Interviewer: A tryptophan on a loop marks this site, beside a largely hydrophobic helix. The target is a nitroreductase family deazaflavin-dependent oxidoreductase from Actinomycetota.

Its sequence is: MSRAPRLPPRWFIRLAWSTHRALYRLTRGRIGLWPPKKGRWGALRLTTTGRRSGQPRSVILAYFEDGPNLVLMAMNGWGEGEPAWWLNLQTHPEATAEIRGGSRRVRGRRAVPAERSLLWERWRAFDADLDAYAARRSTETAVVILEPQ

The starting minibinder, of 84 residues, is: EEEEDEELSEEERRLLRRLVERFEREVLQQFPPDLQELVRAAFRKIIRKLIQAGYDEEEVERWAEKLRRMFRIMREELEEEEAQ

This is the structural model for those sequences.
Amino acid sequence: MSRAPRLPPRWFIRLAWSTHRALYRLTRGRIGLWPPKKGRWGALRLTTTGRRSGQPRSVILAYFEDGPNLVLMAMNGWGEGEPAWWLNLQTHPEATAEIRGGSRRVRGRRAVPAERSLLWERWRAFDADLDAYAARRSTETAVVILEPQ
Amino acid sequence: EEEEDEELSEEERRLLRRLVERFEREVLQQFPPDLQELVRAAFRKIIRKLIQAGYDEEEVERWAEKLRRMFRIMREELEEEEAQ
């Protein structure tokens, strides 16, 4: 039986996320994004179209690469519910991904089951607690693929 | 001295100081000087809030290590960019 590590409260997750975003903004992008490397997630900035407002919405997310594709988890800080960026992509799948070295246009989609299984295994290699955190959510955590346009 | 520090116990203040000093030695010194205060403040704020929320020392240390790793990545990427 795997031990489930205690999650920080939602306010702490929001604090960490907003601090990361602020560092990126205040340093004019000098820090805050980085590429994935062996054993290490990357950080990208995703800009989606707000599904209700139509306005651009940006968030910094962990990612890795699968060939030309960028791979995300719709984990919502391991809280319940779907993150807004994923809901936005399901309505308006075209988005912009800023990575270290430049921006690219992408189209988001849900990984198909076999694809999800393989990518989840790769993500598990980065985070031994992945399954325990995902099990705290009442719905399946989506693996989201950003394909270059 | 920050007003929020007076809301922590002496033991909690010692923990916060120790973790910030370790961050300064192991990670912060290798950032460009113009970013050091911003980065220090970000680290300290996150750790202080975790302590204030009542997480025990082991849990706070675990999160401090995760933050040190993240900031090391940011520093290393910044150094690689500047070396080019």

How do they meet?

Designer: The structures and every change in binding are computed predictions, unconfirmed by measurement. The binder's third helix lies along the target helix carrying Trp11, Phe12 and Leu23. The following binder loop meets target Arg6 to Pro9, and the fourth helix reaches target His20 and that loop tryptophan, Trp34.

Interviewer: In the binder, how would aspartate 34 to glutamate, leucine 50 to asparagine, alanine 53 to asparagine and arginine 69 to glutamate change engagement?

Designer: They greatly weaken predicted engagement. Leu50 originally rests on target Phe12 and Ala53 on Trp11, while binder Asp34 pairs with target Arg30. Polar amides may suit those rings poorly, but the variant cannot be placed reliably, so the cause is uncertain.

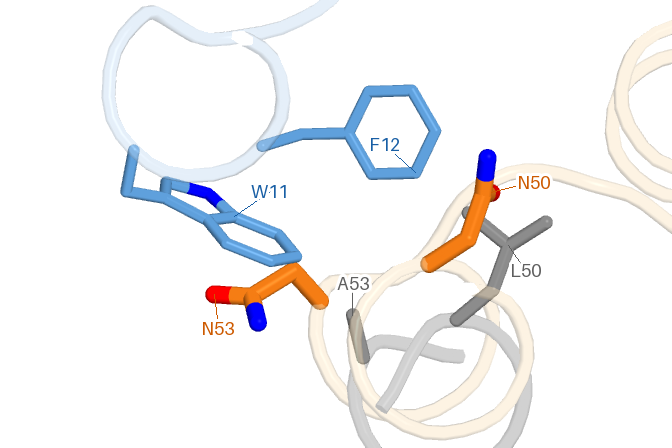
Leucine 50 and alanine 53 to asparagine near target Trp11 and Phe12, with old side chains gray, new ones orange and target residues blue. Only one of the repeated predictions is pictured each time, with dashes for its possible hydrogen bonds; the text goes by what most predictions agree on, which may be fewer bonds.

Interviewer: How do isoleucine 46 to asparagine, tyrosine 55 to threonine, and glutamates 59 and 81 to tryptophan look?

Designer: Very poor; modelled binding deteriorates sharply. The original residues supply hydrophobic contact with target Phe12, a hydrogen bond to Leu7's backbone, and salt bridges to Arg6 and Arg100. No dependable pose shows what replaces them.

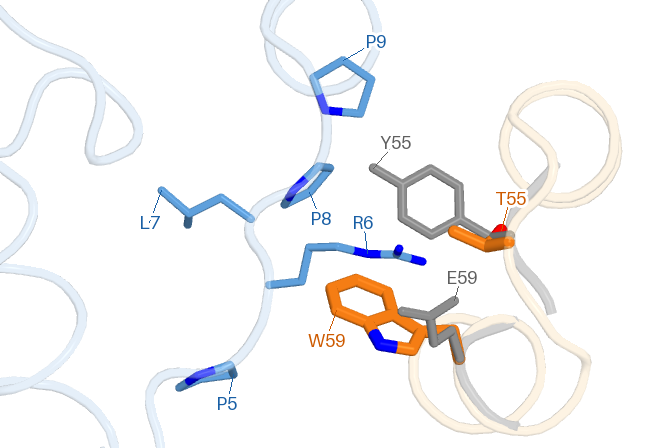
Glutamate 59 to tryptophan and tyrosine 55 to threonine, overlaid on the earlier pose beside target Pro5 to Pro9.

Interviewer: Is binding preserved, improved or reduced following lysine 49 to arginine and methionine 74 to phenylalanine?

Designer: Greatly reduced, in the prediction, so the starting design remains the current lead. There, Lys49 lies against target Trp11 and Leu15, and Met74 against target His20, Ile31 and Trp34. The variant's placement is too uncertain to explain the loss.

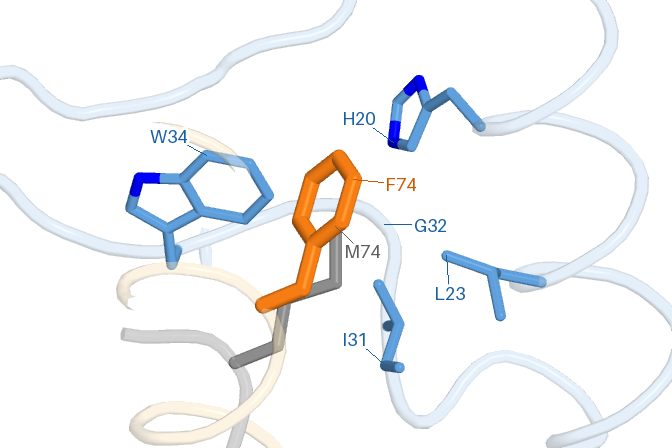
Methionine 74 to phenylalanine among target His20, Ile31 and Trp34.

Interviewer: Assume isoleucine 46 to methionine, arginine 62 to tyrosine, methionine 70 to tyrosine and methionine 74 to phenylalanine. Is binding predicted to drop?

Designer: No, it's predicted to rise greatly, and all four enter the current lead. Met46 keeps target Phe12 and exchanges Thr19 for Leu15 and Ala16. Tyr62 replaces a salt bridge to target Asp129 with a hydrogen bond and adds contact with Tyr133. Tyr70 leaves target Trp34 to hydrogen-bond with His20, while Phe74 additionally reaches target Leu23 and Gly32.

The rings plausibly cover more surface, with the hydroxyls satisfying polar partners. No mutation earns the credit alone, and Phe74 also appears in the preceding loss.

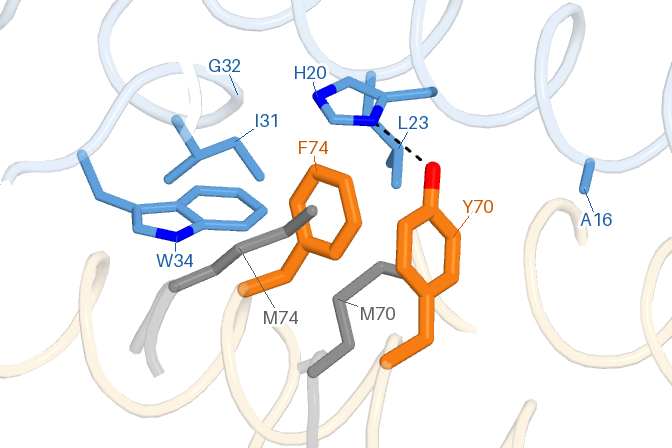
Methionine 74 to phenylalanine and methionine 70 to tyrosine around target His20, Leu23 and Trp34.

Interviewer: How would tyrosine 70 to phenylalanine and isoleucine 73 to phenylalanine change engagement?

Designer: They weaken predicted engagement. Phe70 touches target Ala16, Trp17 and His20 but cannot hydrogen-bond to the histidine. Phe73 keeps target Trp34 and Arg40 and adds Trp41. Extra nonpolar contact may not repay the missing hydroxyl.

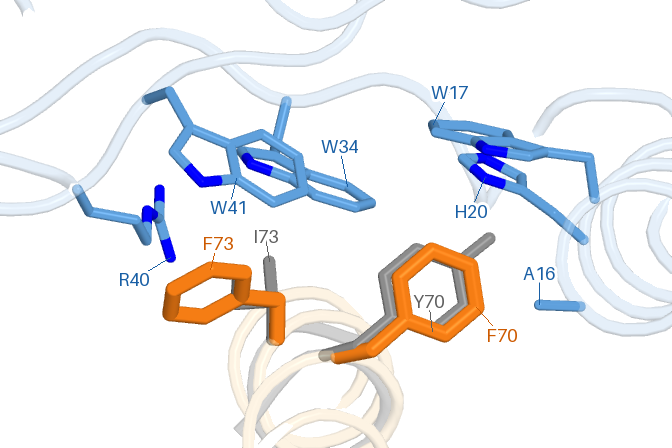
Isoleucine 73 and tyrosine 70 to phenylalanine near target His20, Trp34 and Trp41.

Interviewer: How do alanine 42 to tyrosine, alanine 53 to serine, tyrosine 55 to phenylalanine and phenylalanine 74 to methionine look?

Designer: Poor; computed binding deteriorates. Phe55 still covers target Arg6 to Pro9 but loses the hydrogen bond to Leu7's backbone, and Met74 gives up target Gly32. Either loss could matter. Tyr42 gains target Leu15, while Ser53 only grazes the surface.

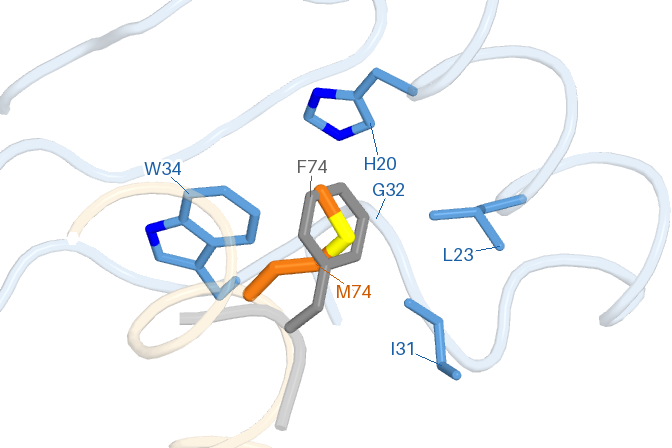
Phenylalanine 74 to methionine beside target His20, Gly32 and Trp34.

Interviewer: Is binding preserved, improved or reduced following tyrosine 70 to alanine and glutamate 80 to lysine?

Designer: Predicted binding is much reduced. Alanine is too short to reach target His20, and Lys80 replaces a salt bridge to target Lys37 with positive charge near both Lys37 and Arg40. This trial cannot separate the two effects.

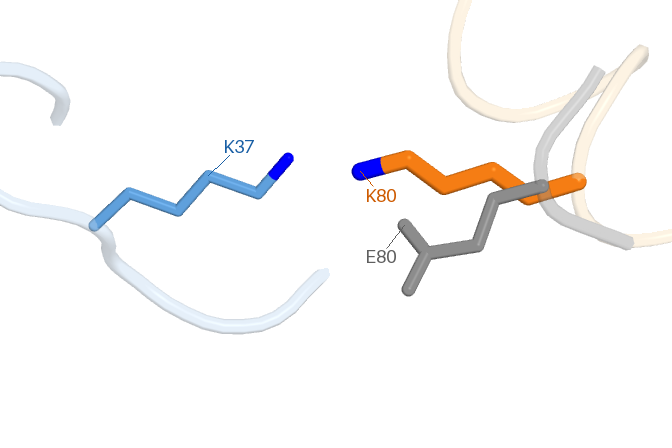
Glutamate 80 to lysine beside target Lys37.

Interviewer: Assume leucine 35 to glutamate and lysine 66 to threonine. Is binding predicted to drop?

Designer: No, it's predicted to stay about level, and neither is kept. Glu35 retains target Leu23 but loses Leu26, and Thr66 gives up only a faint contact with target Asp127 and Asp129. Both positions seem fairly tolerant.

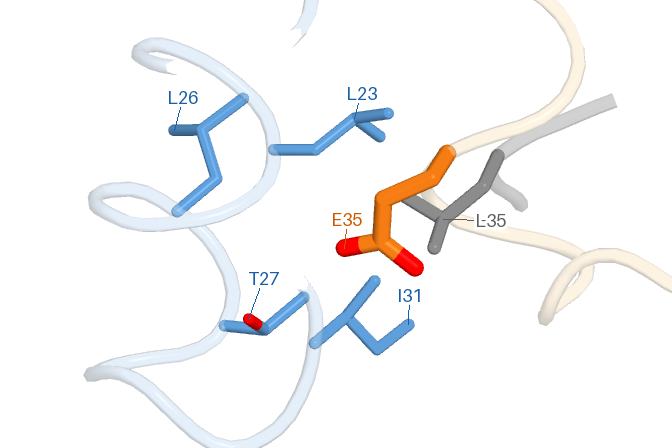
Leucine 35 to glutamate near target Leu23 and Leu26.

Interviewer: What would tyrosine 62 to asparagine and phenylalanine 71 to leucine do to engagement?

Designer: They weaken it in the model. Asn62 keeps target Pro5 but loses Asp129 and Tyr133, and Leu71 no longer holds target Thr19. Binder Trp63 also trades target Leu7 and Tyr133 for Phe12. The smaller side chains probably lack the necessary reach.

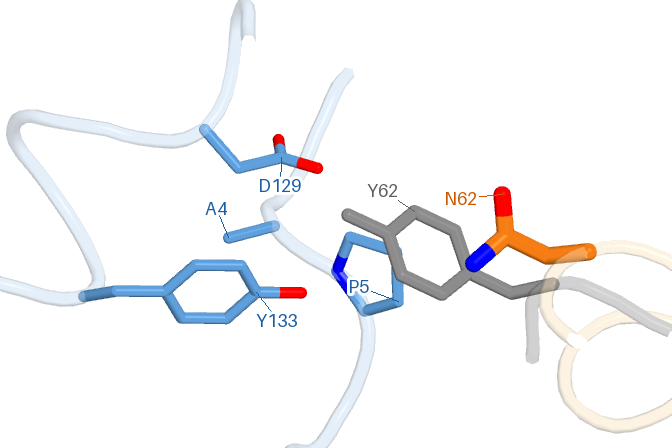
Tyrosine 62 to asparagine near target Pro5, Asp129 and Tyr133.

Interviewer: How do methionine 46 to tyrosine and tryptophan 63 to glutamine look?

Designer: Poor; expected binding declines. Tyr46 adds hydrogen bonds to target Thr19 and Leu15's backbone. However, Gln63 keeps only target Pro8, losing Leu7, Tyr133 and a hydrogen bond to Arg6's backbone. Losing the broad indole may outweigh the gains, or tyrosine may fit awkwardly.

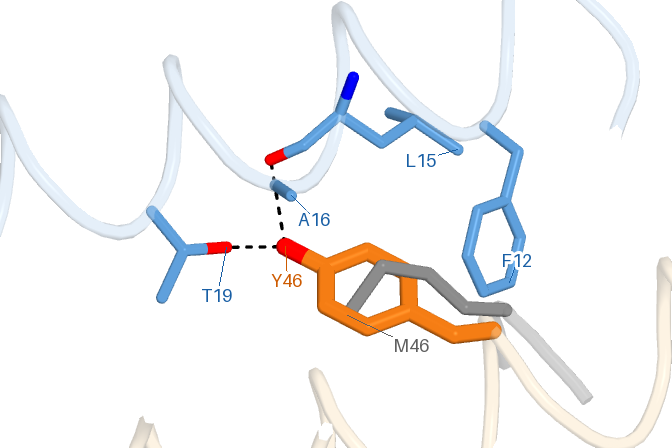
Methionine 46 to tyrosine near target Phe12, Leu15 and Thr19.

Interviewer: Is binding preserved, improved or reduced after lysine 45 to tyrosine and tyrosine 55 to methionine?

Designer: Sharply reduced, by prediction. Tyr45 settles against target Leu15, but Met55 has no stable hold on target Arg6 to Pro9. The binder's third helix also loses contacts with target Leu23. This suggests that Tyr55's ring and hydroxyl help seat the binder.

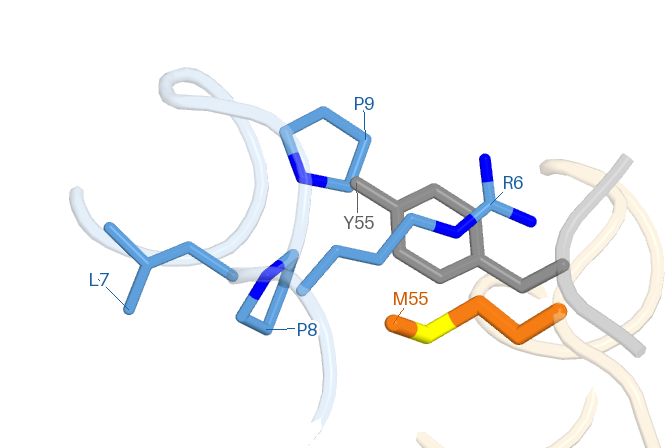
Tyrosine 55 to methionine beside target Arg6 to Pro9.

Interviewer: Suppose lysine 45 to tyrosine comes with lysine 49 to tryptophan. Is binding predicted to drop?

Designer: Yes, it's predicted to drop steeply. Tyr45 makes firmer contact with target Leu15, and Trp49 meets target Trp11 as the lysine does. These contacts don't explain the loss.

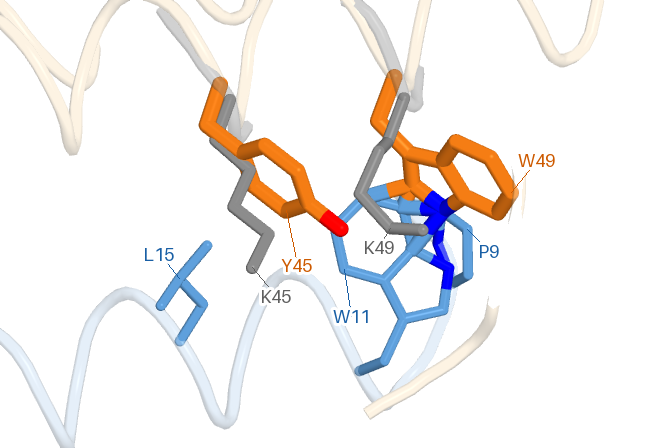
Lysine 49 to tryptophan and lysine 45 to tyrosine near target Trp11 and Leu15.

Interviewer: How would proline 33 to glycine and methionine 46 to phenylalanine change engagement?

Designer: They greatly weaken modelled engagement. Phe46 keeps target Phe12, Leu15 and Ala16, but binder Leu35 and Val39 lose target Leu23. A rigid ring may seat the helix less well than flexible methionine. Position 33 has no lasting target contact either way, though glycine could loosen that helix.

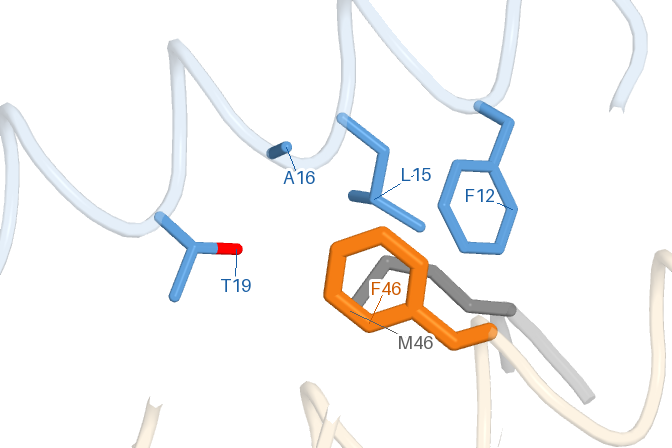
Methionine 46 to phenylalanine against target Phe12, Leu15 and Ala16.

Interviewer: How do arginine 69 to methionine and glutamate 80 to arginine look?

Designer: Unremarkable, with predicted binding about unchanged, so neither is kept. Met69 loses only glancing contacts. Arg80 forfeits the salt bridge to target Lys37 and sits near positively charged target Arg100. That tolerance suggests the earlier loss with Lys80 owes more to removing Tyr70.

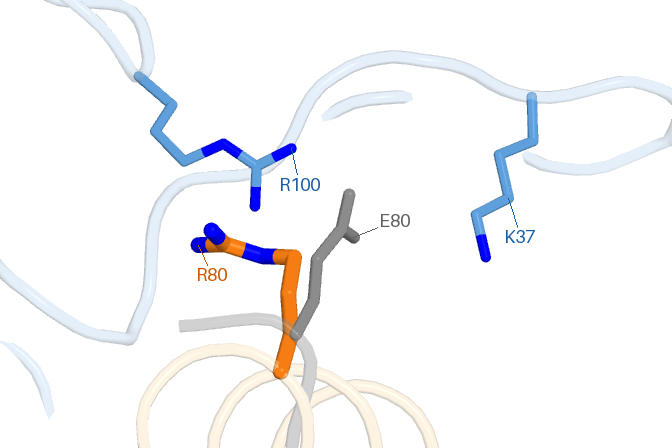
Glutamate 80 to arginine near target Lys37 and Arg100.

Interviewer: Is binding preserved, improved or reduced following phenylalanine 23 to leucine and glutamate 81 to leucine?

Designer: Improved, in the prediction, and both join the current lead. Binder position 23 makes no steady target contact before or after. Position 81 brushes target Arg30 and Ile31 instead of Arg30 and Arg100, and binder Leu38 gains target Ala22. Leucine may suit this partly nonpolar edge, but such small changes explain little.

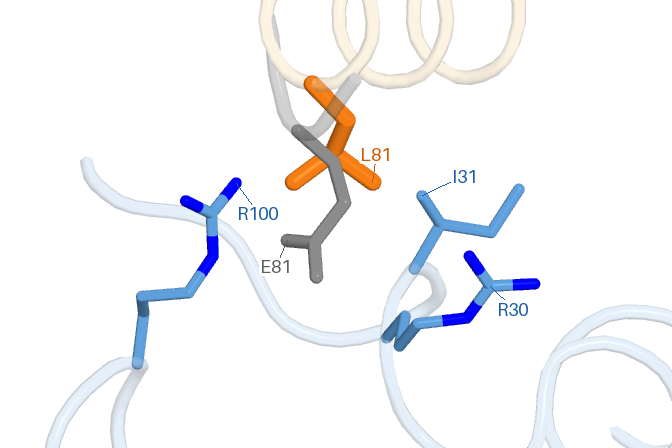
Glutamate 81 to leucine near target Arg30, Ile31 and Arg100.

Interviewer: Assume lysine 49 to arginine and alanine 53 to glutamate. Is binding predicted to drop?

Designer: No, it's predicted to stay roughly level, and the current lead stands. Arg49 keeps target Trp11, and Glu53 gains a hydrogen bond to it. Binder Lys66 loses a salt bridge with target Asp127, perhaps offsetting that gain.

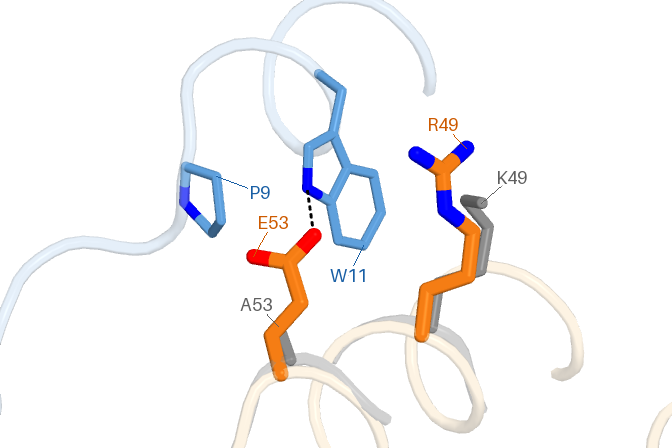
Alanine 53 to glutamate and lysine 49 to arginine near target Pro9 and Trp11.

Interviewer: How would lysine 49 to tryptophan and tyrosine 55 to methionine change engagement?

Designer: They weaken computed engagement severely. Trp49 extends from target Trp11 to Phe12 and Leu15, but Met55 retains only target Arg6. The hydrogen bonds from binder positions 54 and 55 both disappear, again suggesting that this loop matters.

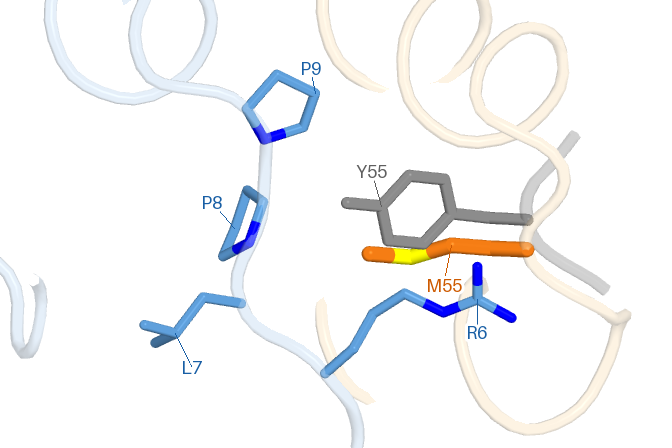
Tyrosine 55 to methionine near target Arg6, Leu7, Pro8 and Pro9.

Interviewer: How do lysine 49 to arginine and arginine 72 to glycine look?

Designer: Promising: predicted binding improves, and both enter the current lead. Arg49 stays on target Trp11, and neither residue at 72 holds the target. Binder Tyr70 and Glu77 gain hydrogen bonds to the backbones of target Ala16 and Gly32, respectively, while salt bridges to target Asp127 and Arg40 go. Since Arg49 also appears in neutral and losing trials, Gly72 may help by letting the fourth helix adjust, but no variant isolates it.

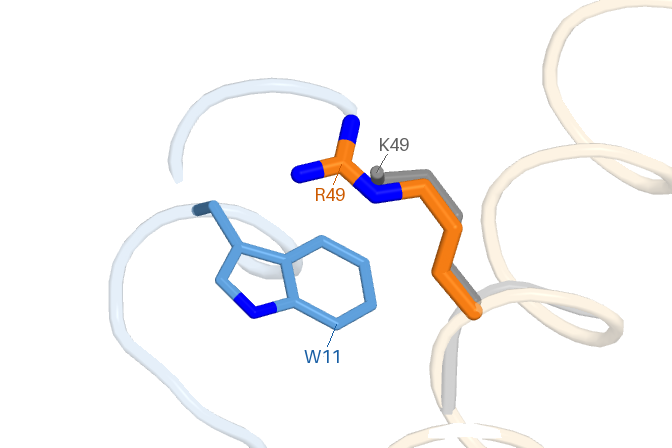
Lysine 49 to arginine beside target Trp11.

Interviewer: Is binding preserved, improved or reduced following tyrosine 55 to alanine and leucine 81 to glutamate?

Designer: Greatly reduced, in the model. Ala55 loses target Arg6 to Pro9, and Glu81 merely skims target Arg30, where leucine rests. The binder shifts, and its Trp63 and Glu77 lose their hydrogen bonds to the target backbone, consistent with Tyr55 acting as an anchor.

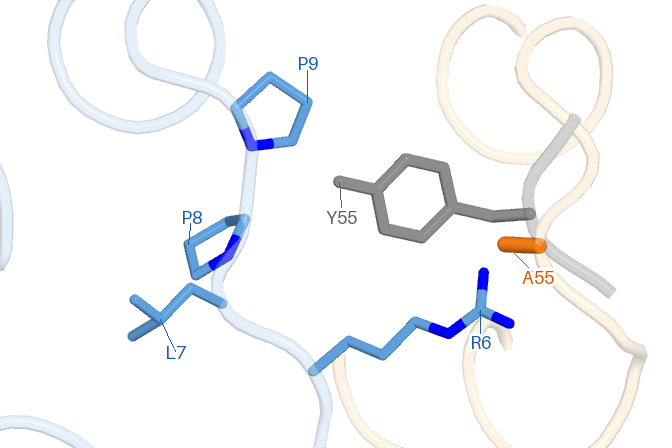
Tyrosine 55 to alanine beside target Arg6 to Pro9.

Interviewer: Which design comes out best overall?

Designer: The one combining phenylalanine 23 to leucine, isoleucine 46 to methionine, lysine 49 to arginine, arginine 62 to tyrosine, methionine 70 to tyrosine, arginine 72 to glycine, methionine 74 to phenylalanine and glutamate 81 to leucine. It is predicted to bind far better than the start, with a confidently modelled interface.

Its sequence is: EEEEDEELSEEERRLLRRLVERLEREVLQQFPPDLQELVRAAFRKMIRRLIQAGYDEEEVEYWAEKLRRYFGIFREELEELEAQ

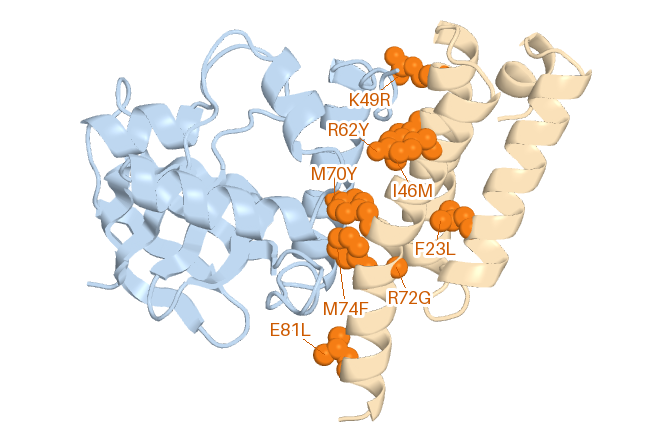
The final complex, with the target pale blue, the binder pale orange and side chains differing from the start as orange spheres.

Interviewer: What does this target want from a binder?

Designer: The predictions favor aromatic residues that also hydrogen-bond: binder Tyr55 and Trp63 along target Arg6 to Pro9, Tyr62 at target Asp129, and Tyr70 at target His20. They favor flexible, nonpolar Met46 against target Phe12, Leu15 and Ala16, and, in that company, Phe74 among target His20, Leu23, Ile31 and Trp34.

They disfavor replacing Tyr55, removing Tyr70's hydroxyl, putting small polar residues at binder positions 50, 62 or 63, and adding rings at 45, 46 or 49. Charge at binder positions 35 and 80 appears more negotiable. Because the mutations come in groups, each of these preferences remains an inference.